Side-chain replacements in a nanobody against glucose-1-phosphate adenylyltransferase

The target is glucose-1-phosphate adenylyltransferase, an enzyme of starch synthesis, from flowering plants (Mesangiospermae). The sequence used may represent a single domain, and the site consists mostly of loops and strands. The binder is a 119-residue nanobody.

Target sequence: MMMGADGYQTDAEIASLLENGKVPIGVGENTKIRKCIIDKNAKIGRNVIIANADGVEEADRPEEGFYIRSGIVVVVKNATIKDGTVI

Starting nanobody: QVQLQESGGGLVQAGGSLRLSCAASGFTVSSDLMGWYRQAPGKEREFVAWILSNGGLLYADSVKGRFTISRDNAKNTVYLQMNSLKPEDTAVYYCARRLRGRSAGDIYWGQGTQVTVSS

Numbering runs sequentially along each chain and follows no antibody scheme. The structures and binding effects, however plausible, are computed predictions and have not been measured.

In the starting model, the nanobody's CDR3 loop lies against target D54, R61, E64, F66, V86 and I87. CDR1 and CDR2 meet at target A53, and CDR2 also reaches target K32, I49, D54 and V86. From the framework, E44 and D61 form salt bridges with target R46 and K32, respectively, and F47 rests on target I49. Each variant is made from the best design so far, initially the starting nanobody, and compared with it. Only replacements that improve on it are carried forward.

For R100→A in CDR3, the prediction is that binding holds. The arginine lies against target D54 and hydrogen-bonds to its backbone, whereas alanine only grazes it. Binder S53 also loses a hydrogen bond to target A53, and binder L58 its contact with target K32. The long side chain at position 100 therefore seems dispensable.

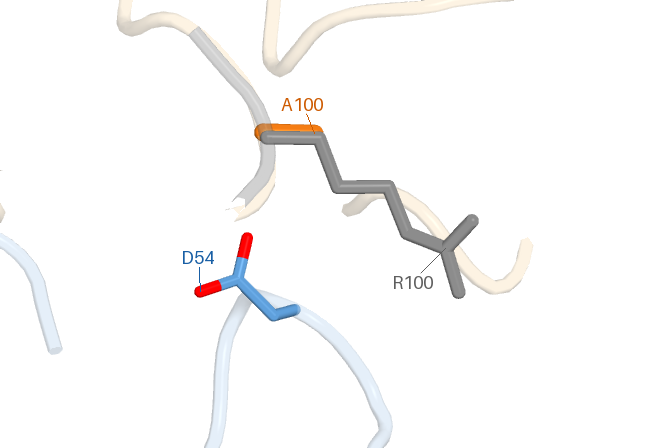
R100→A is shown beside target D54, with the old side chain gray, the new one orange and the target blue. Throughout, dashed lines are the polar contacts of just the one model drawn; the text goes by what most predictions agree on, which may be fewer bonds.

In the calculation, A104→P with G105→S, both in CDR3, appears to be neutral. Proline keeps alanine's packing against target F66 and I87 and its backbone pairing with V86. Lacking an amide hydrogen, it gives up the hydrogen bond to target E64, but it rests against E64 and T85, which may compensate. Position 105 stays at the margin of the interface.

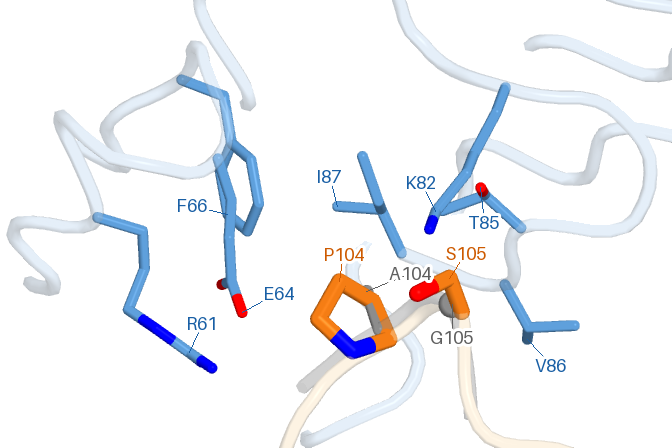
A104→P and G105→S are shown with target E64, F66, K82, T85, V86 and I87.

On this prediction, R98→Y in CDR3 would make binding much weaker. The arginine forms a salt bridge with target D54, lies against V86 and hydrogen-bonds to the V86 backbone. With tyrosine, no reliable complex is obtained. A rigid, neutral ring probably cannot replace a flexible cation that joins two target loops.

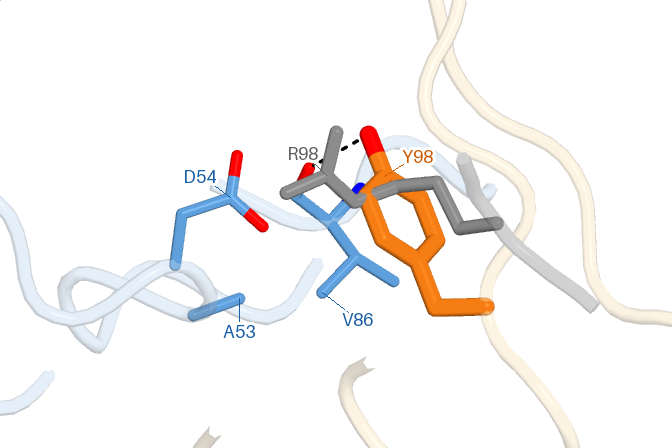
R98→Y is shown with target A53, D54 and V86.

With L58→E in CDR2, predicted binding improves, and the replacement is carried forward. Leucine lies against target K32 and I49. Glutamate keeps the I49 contact and reaches target R34, forming a salt bridge, while the backbone of binder F47 gains hydrogen bonds to target N30 and N47. Glutamate plausibly suits this mixed surface because its methylene groups can cover a hydrophobic residue while its carboxylate meets a basic one.

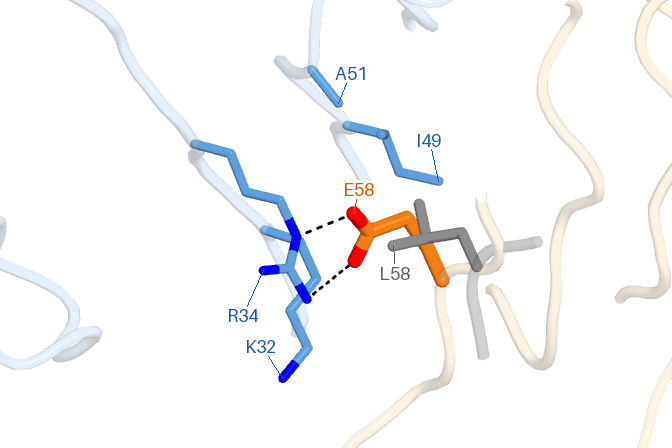
L58→E is shown with target K32, R34, I49 and A51.

As modelled, E58→D appears to compromise binding. Aspartate retains the salt bridge with target R34 but no longer packs against R34 or I49, and binder F47 loses its contacts with target N30 and N47. Charge alone thus seems insufficient, and the reach of glutamate's extra methylene group probably matters.

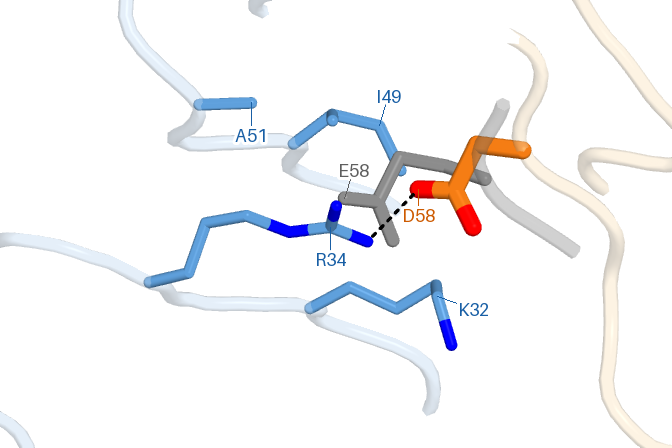
E58→D is shown with target K32, R34, I49 and A51.

The replacement A104→V would be expected to make binding weaker. Valine preserves alanine's contacts and adds packing against target T85 and V86, but nearby binder G101 loses its backbone hydrogen bond to target R61. The branched side chain may fit only by shifting CDR3, so more contact need not mean a better interface.

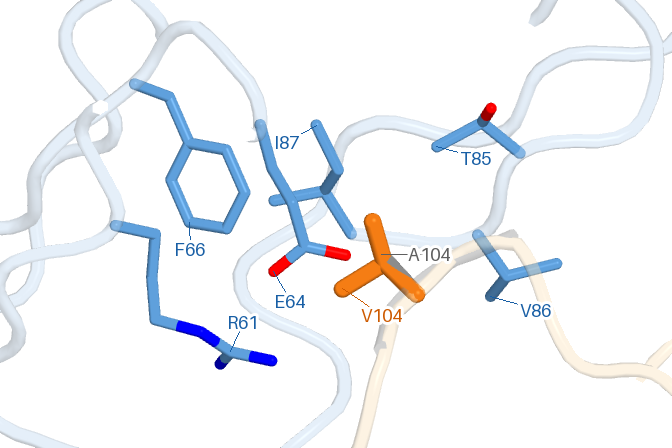
A104→V is shown with target R61, E64, F66, T85, V86 and I87.

When L52→F and Y59→F are made together in CDR2, predicted binding holds. F52 extends leucine's contact with target A53 to A51, and either ring at position 59 only brushes target K32. Binder F47 loses its backbone hydrogen bonds to target N30 and N47, while a close approach of like charges, binder E44 and target D83, disappears. These gains and losses may cancel.

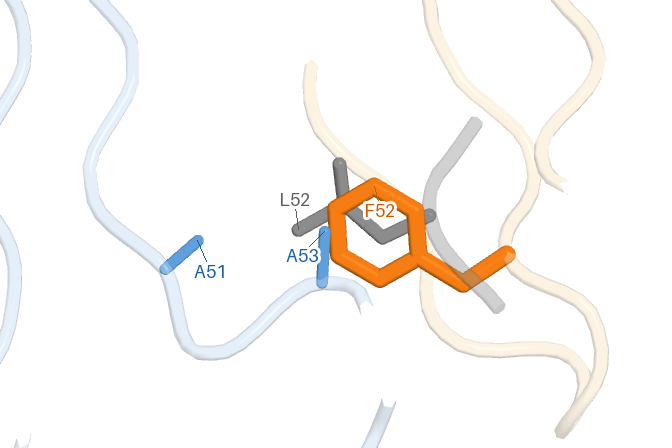
L52→F is shown with target A51 and A53.

Modelled alone, A104→P appears to be neutral. As in the earlier pair, proline trades the backbone hydrogen bond to target E64 for packing against E64 and T85, and keeps the other contacts. The contrast with valine suggests that shape matters here, with a compact ring accommodated more easily than a branch.

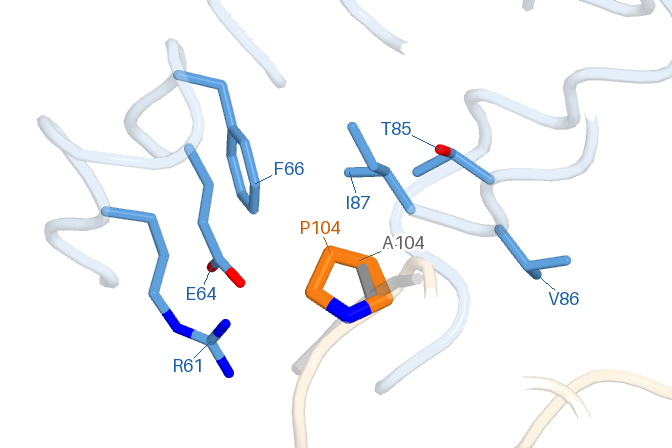
A104→P is shown with target R61, E64, F66, T85, V86 and I87.

On this prediction, I107→S in CDR3 would make binding much weaker. The variant cannot be placed on the target with confidence. In the best design so far, isoleucine makes only glancing contact with target G84 and V86, so the contacts do not explain a loss this large. Its hydrophobic bulk may instead support the conformation of CDR3.

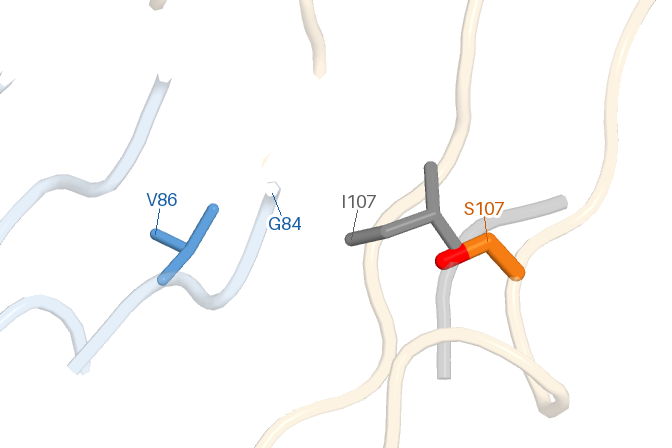
I107→S is shown near target G84 and V86, with the variant laid onto the earlier design's pose.

For L33→Y in CDR1 combined with G105→R, the computed result is that binding worsens. Leucine rests only on target A53, whereas tyrosine packs against and hydrogen-bonds to both A53 and D54. Binder S53, however, loses its hold on those same residues, and R105 settles against target T85 and K82, bringing positive charges together. Either crowding of the loop or repulsion could be responsible.

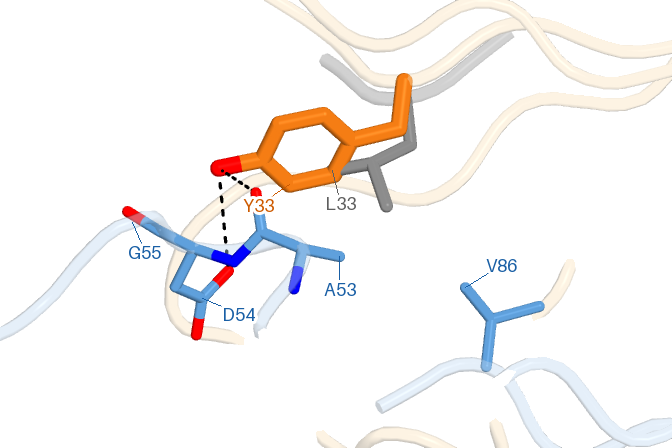
L33→Y is shown with target A53, D54, G55 and V86.

In the calculation, S53→V in CDR2 with R102→E in CDR3 appears to leave binding about the same. Valine loses the hydrogen bond from serine's hydroxyl to target A53, but keeps the backbone pairing and lies against A53 and D54. Position 102 bonds to target R61 through its backbone before and after, which may explain why a charge reversal is tolerated.

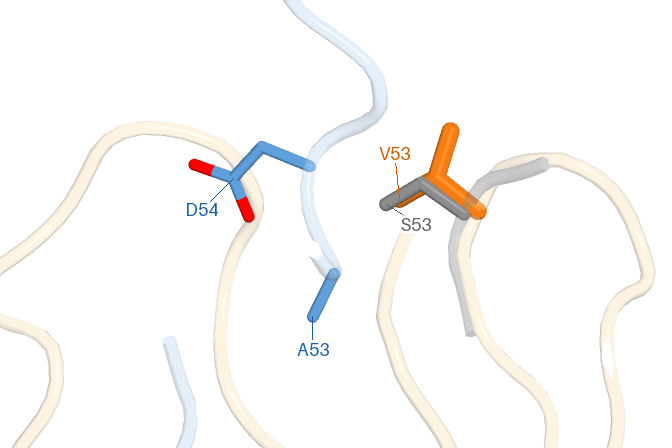
S53→V is shown with target A53 and D54.

R100→Y would, by prediction, make binding far weaker. The arginine lies against target D54, and the tyrosine variant yields no dependable model of the complex. Because alanine is tolerated here in the starting design, the bulky ring is a likelier cause than the loss of arginine.

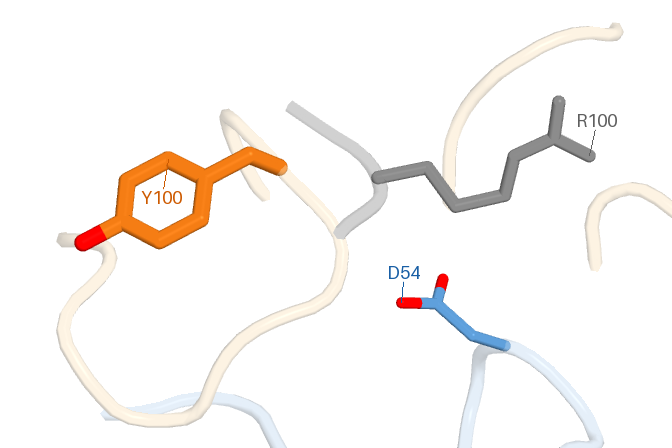
R100→Y is shown with target D54.

With S103→G in CDR3, modelled binding holds. Serine's hydrogen bond to target E64 gives way to one from the glycine backbone to target D54. Binder G101 and A104 lose their backbone bonds to target R61 and E64, respectively, and binder E58 leaves target I49. The loop may find a comparable arrangement, although the contacts do not explain why these losses cost so little.

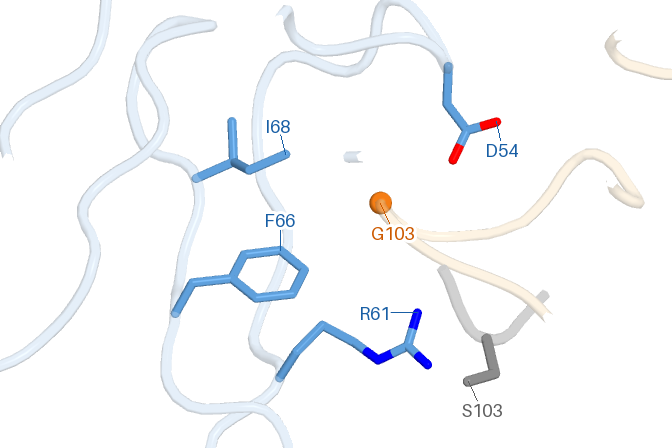
S103→G is shown with target D54, R61, F66 and I68, with the old binder laid onto the new pose.

As modelled, L33→N appears to boost binding greatly, and it joins E58 in the best design so far. Leucine's packing against target A53 is exchanged for a hydrogen bond to target D54. Binder N54 gains hydrogen bonds to the backbone of target A51, N52 and A53, while binder S53 loses its backbone pairing with A53 and its contact with D54. Tyrosine also bonds to D54 in the earlier paired variant, so that bond may be only part of the benefit. A small polar residue plausibly also leaves room for CDR2 to settle along the target loop.

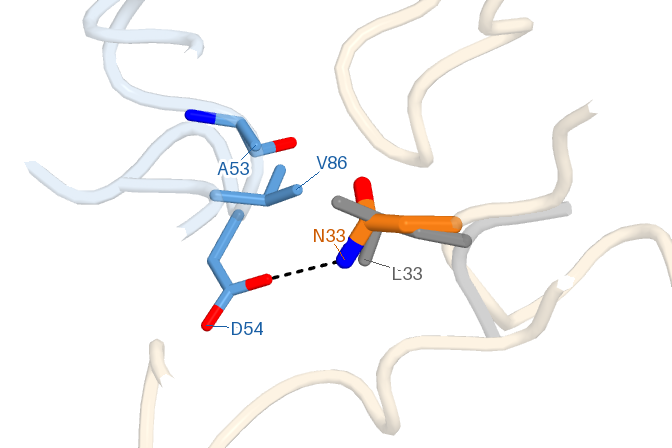
L33→N is shown with target A53, D54 and V86.

On this prediction, R100→W together with A104→I would make binding much weaker. R100 contacts target D54, and A104 contacts target E64, F66, V86 and I87, but no trustworthy arrangement emerges for the variant. The result is consistent with the effects of tyrosine at 100 and valine at 104, though it cannot be assigned to either replacement alone.

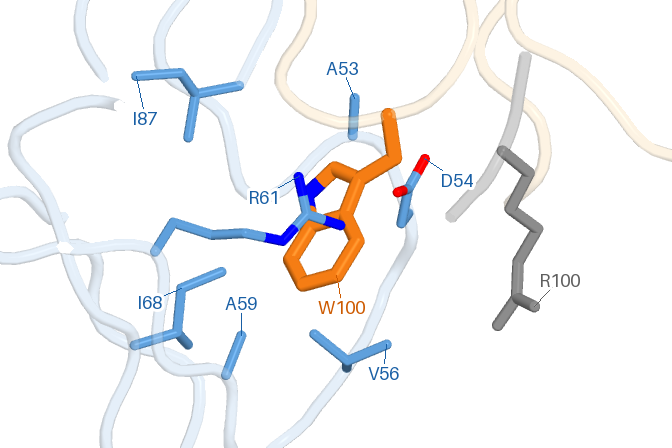
R100→W is shown with target A53, D54, R61 and I87, with the variant laid onto the earlier design's pose.

For G56→N in CDR2, the prediction is that binding holds. Neither residue makes lasting contact with the target, which probably accounts for the tolerance. Binder S53 regains its backbone pairing with target A53, without evident benefit.

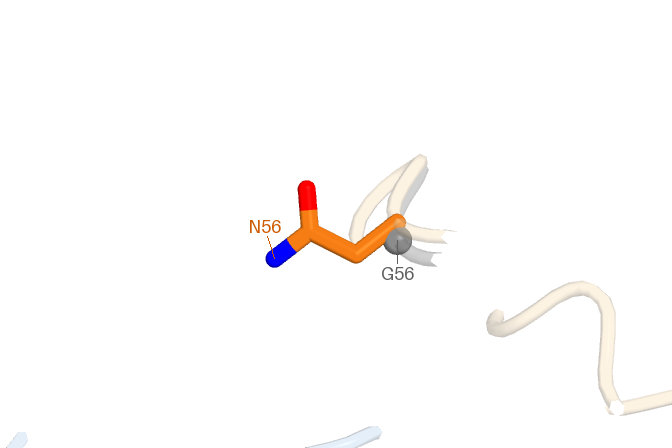
G56→N is shown, with no target residue close enough to be drawn.

In the calculation, Y59→T appears to be neutral. Tyrosine and threonine alike only skim target K32. Together with the earlier variant carrying phenylalanine here, this suggests that the interface asks little of position 59.

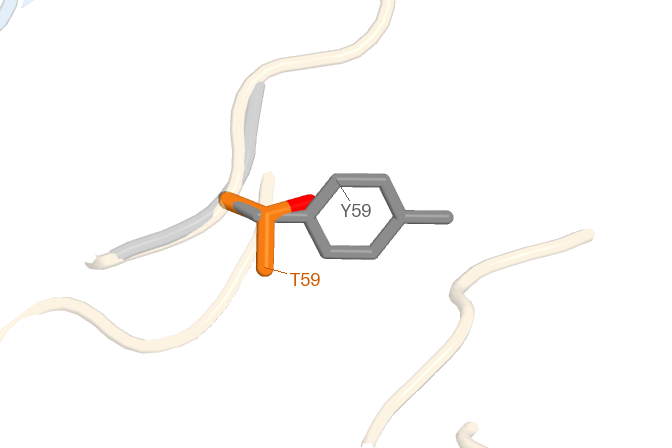
Y59→T is shown, with no target residue close enough to be drawn.

S53→L with R102→G would be expected to make binding stronger, and both replacements are carried forward. Serine's side-chain hydrogen bond to target A53 gives way to backbone pairing with A53, and the leucine packs against target D54. G102 retains the backbone bond to target R61, while binder R100 loses its contacts with D54. Leucine may cover the target loop better, and glycine may relax CDR3 or remove a positive charge near R61, but no variant separates their contributions.

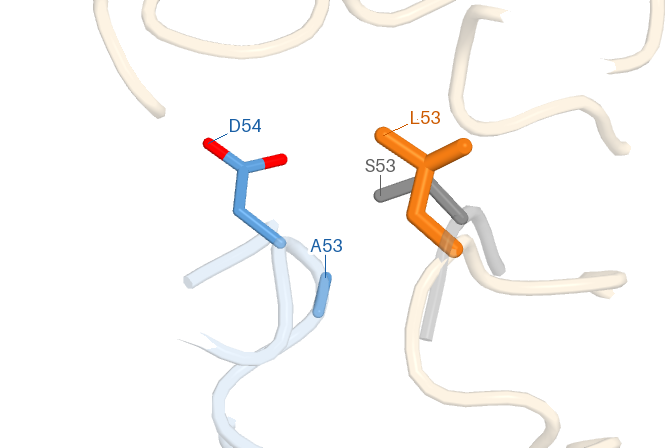
S53→L is shown with target A53 and D54.

When A104→L is combined with G105→H, predicted binding worsens sharply. Leucine keeps alanine's contacts with target F66 and V86 and reaches R61, but loses the I87 packing and the E64 hydrogen bond. Histidine presses against target K82 and T85, which glycine hardly meets. Binder G101 and R45 also lose backbone bonds to target R61 and N47, respectively. The added bulk probably displaces CDR3, though the share of each replacement is unknown.

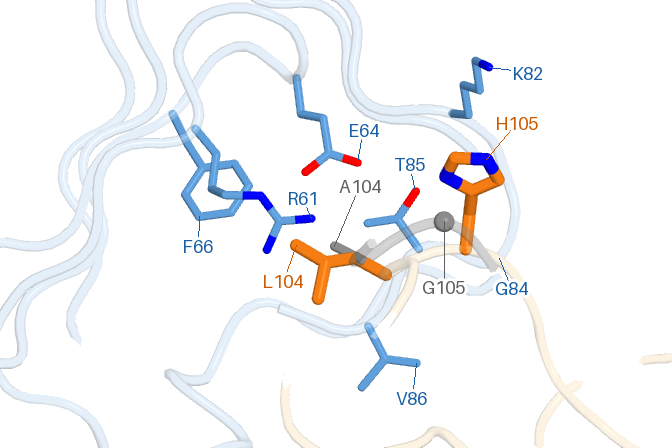
A104→L and G105→H are shown with target R61, E64, F66, K82, T85 and V86.

The best design overall carries L33→N, S53→L, L58→E and R102→G. It is predicted to bind far better than the starting nanobody, and its interface is modelled with confidence.

Final nanobody: QVQLQESGGGLVQAGGSLRLSCAASGFTVSSDNMGWYRQAPGKEREFVAWILLNGGLEYADSVKGRFTISRDNAKNTVYLQMNSLKPEDTAVYYCARRLRGGSAGDIYWGQGTQVTVSS

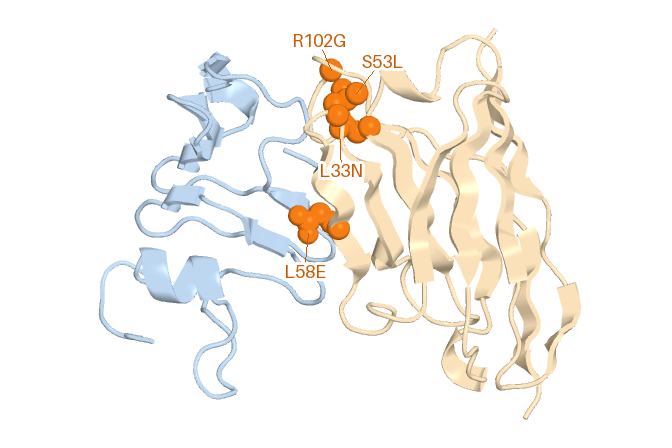
The whole final complex is shown with the target pale blue, the binder pale orange and the side chains that differ from the start as orange spheres.

The predictions favor a binder that engages the target loop from A51 to D54 together with the segment around V86. R98 links these regions through its salt bridge to target D54 and its contacts with V86. A small polar asparagine is favored at binder position 33, where it bonds to target D54 while binder N54 follows the target backbone. Leucine at 53 and glycine at 102 are favored as a pair. At position 58, glutamate offers both the charge for target R34 and the length to reach I49, alongside framework contacts from binder E44, F47 and D61. Position 104 suits a compact alanine or proline against target F66 and I87, and position 107 favors hydrophobic isoleucine over serine.

The predictions argue against tyrosine at binder position 98, aromatic rings at 100, the shorter acid at 58 and branched side chains at 104. Large residues at 105 also warrant caution, although they occur only in paired replacements. Positions 56, 59 and 103 tolerate the replacements tried, with no predicted gain.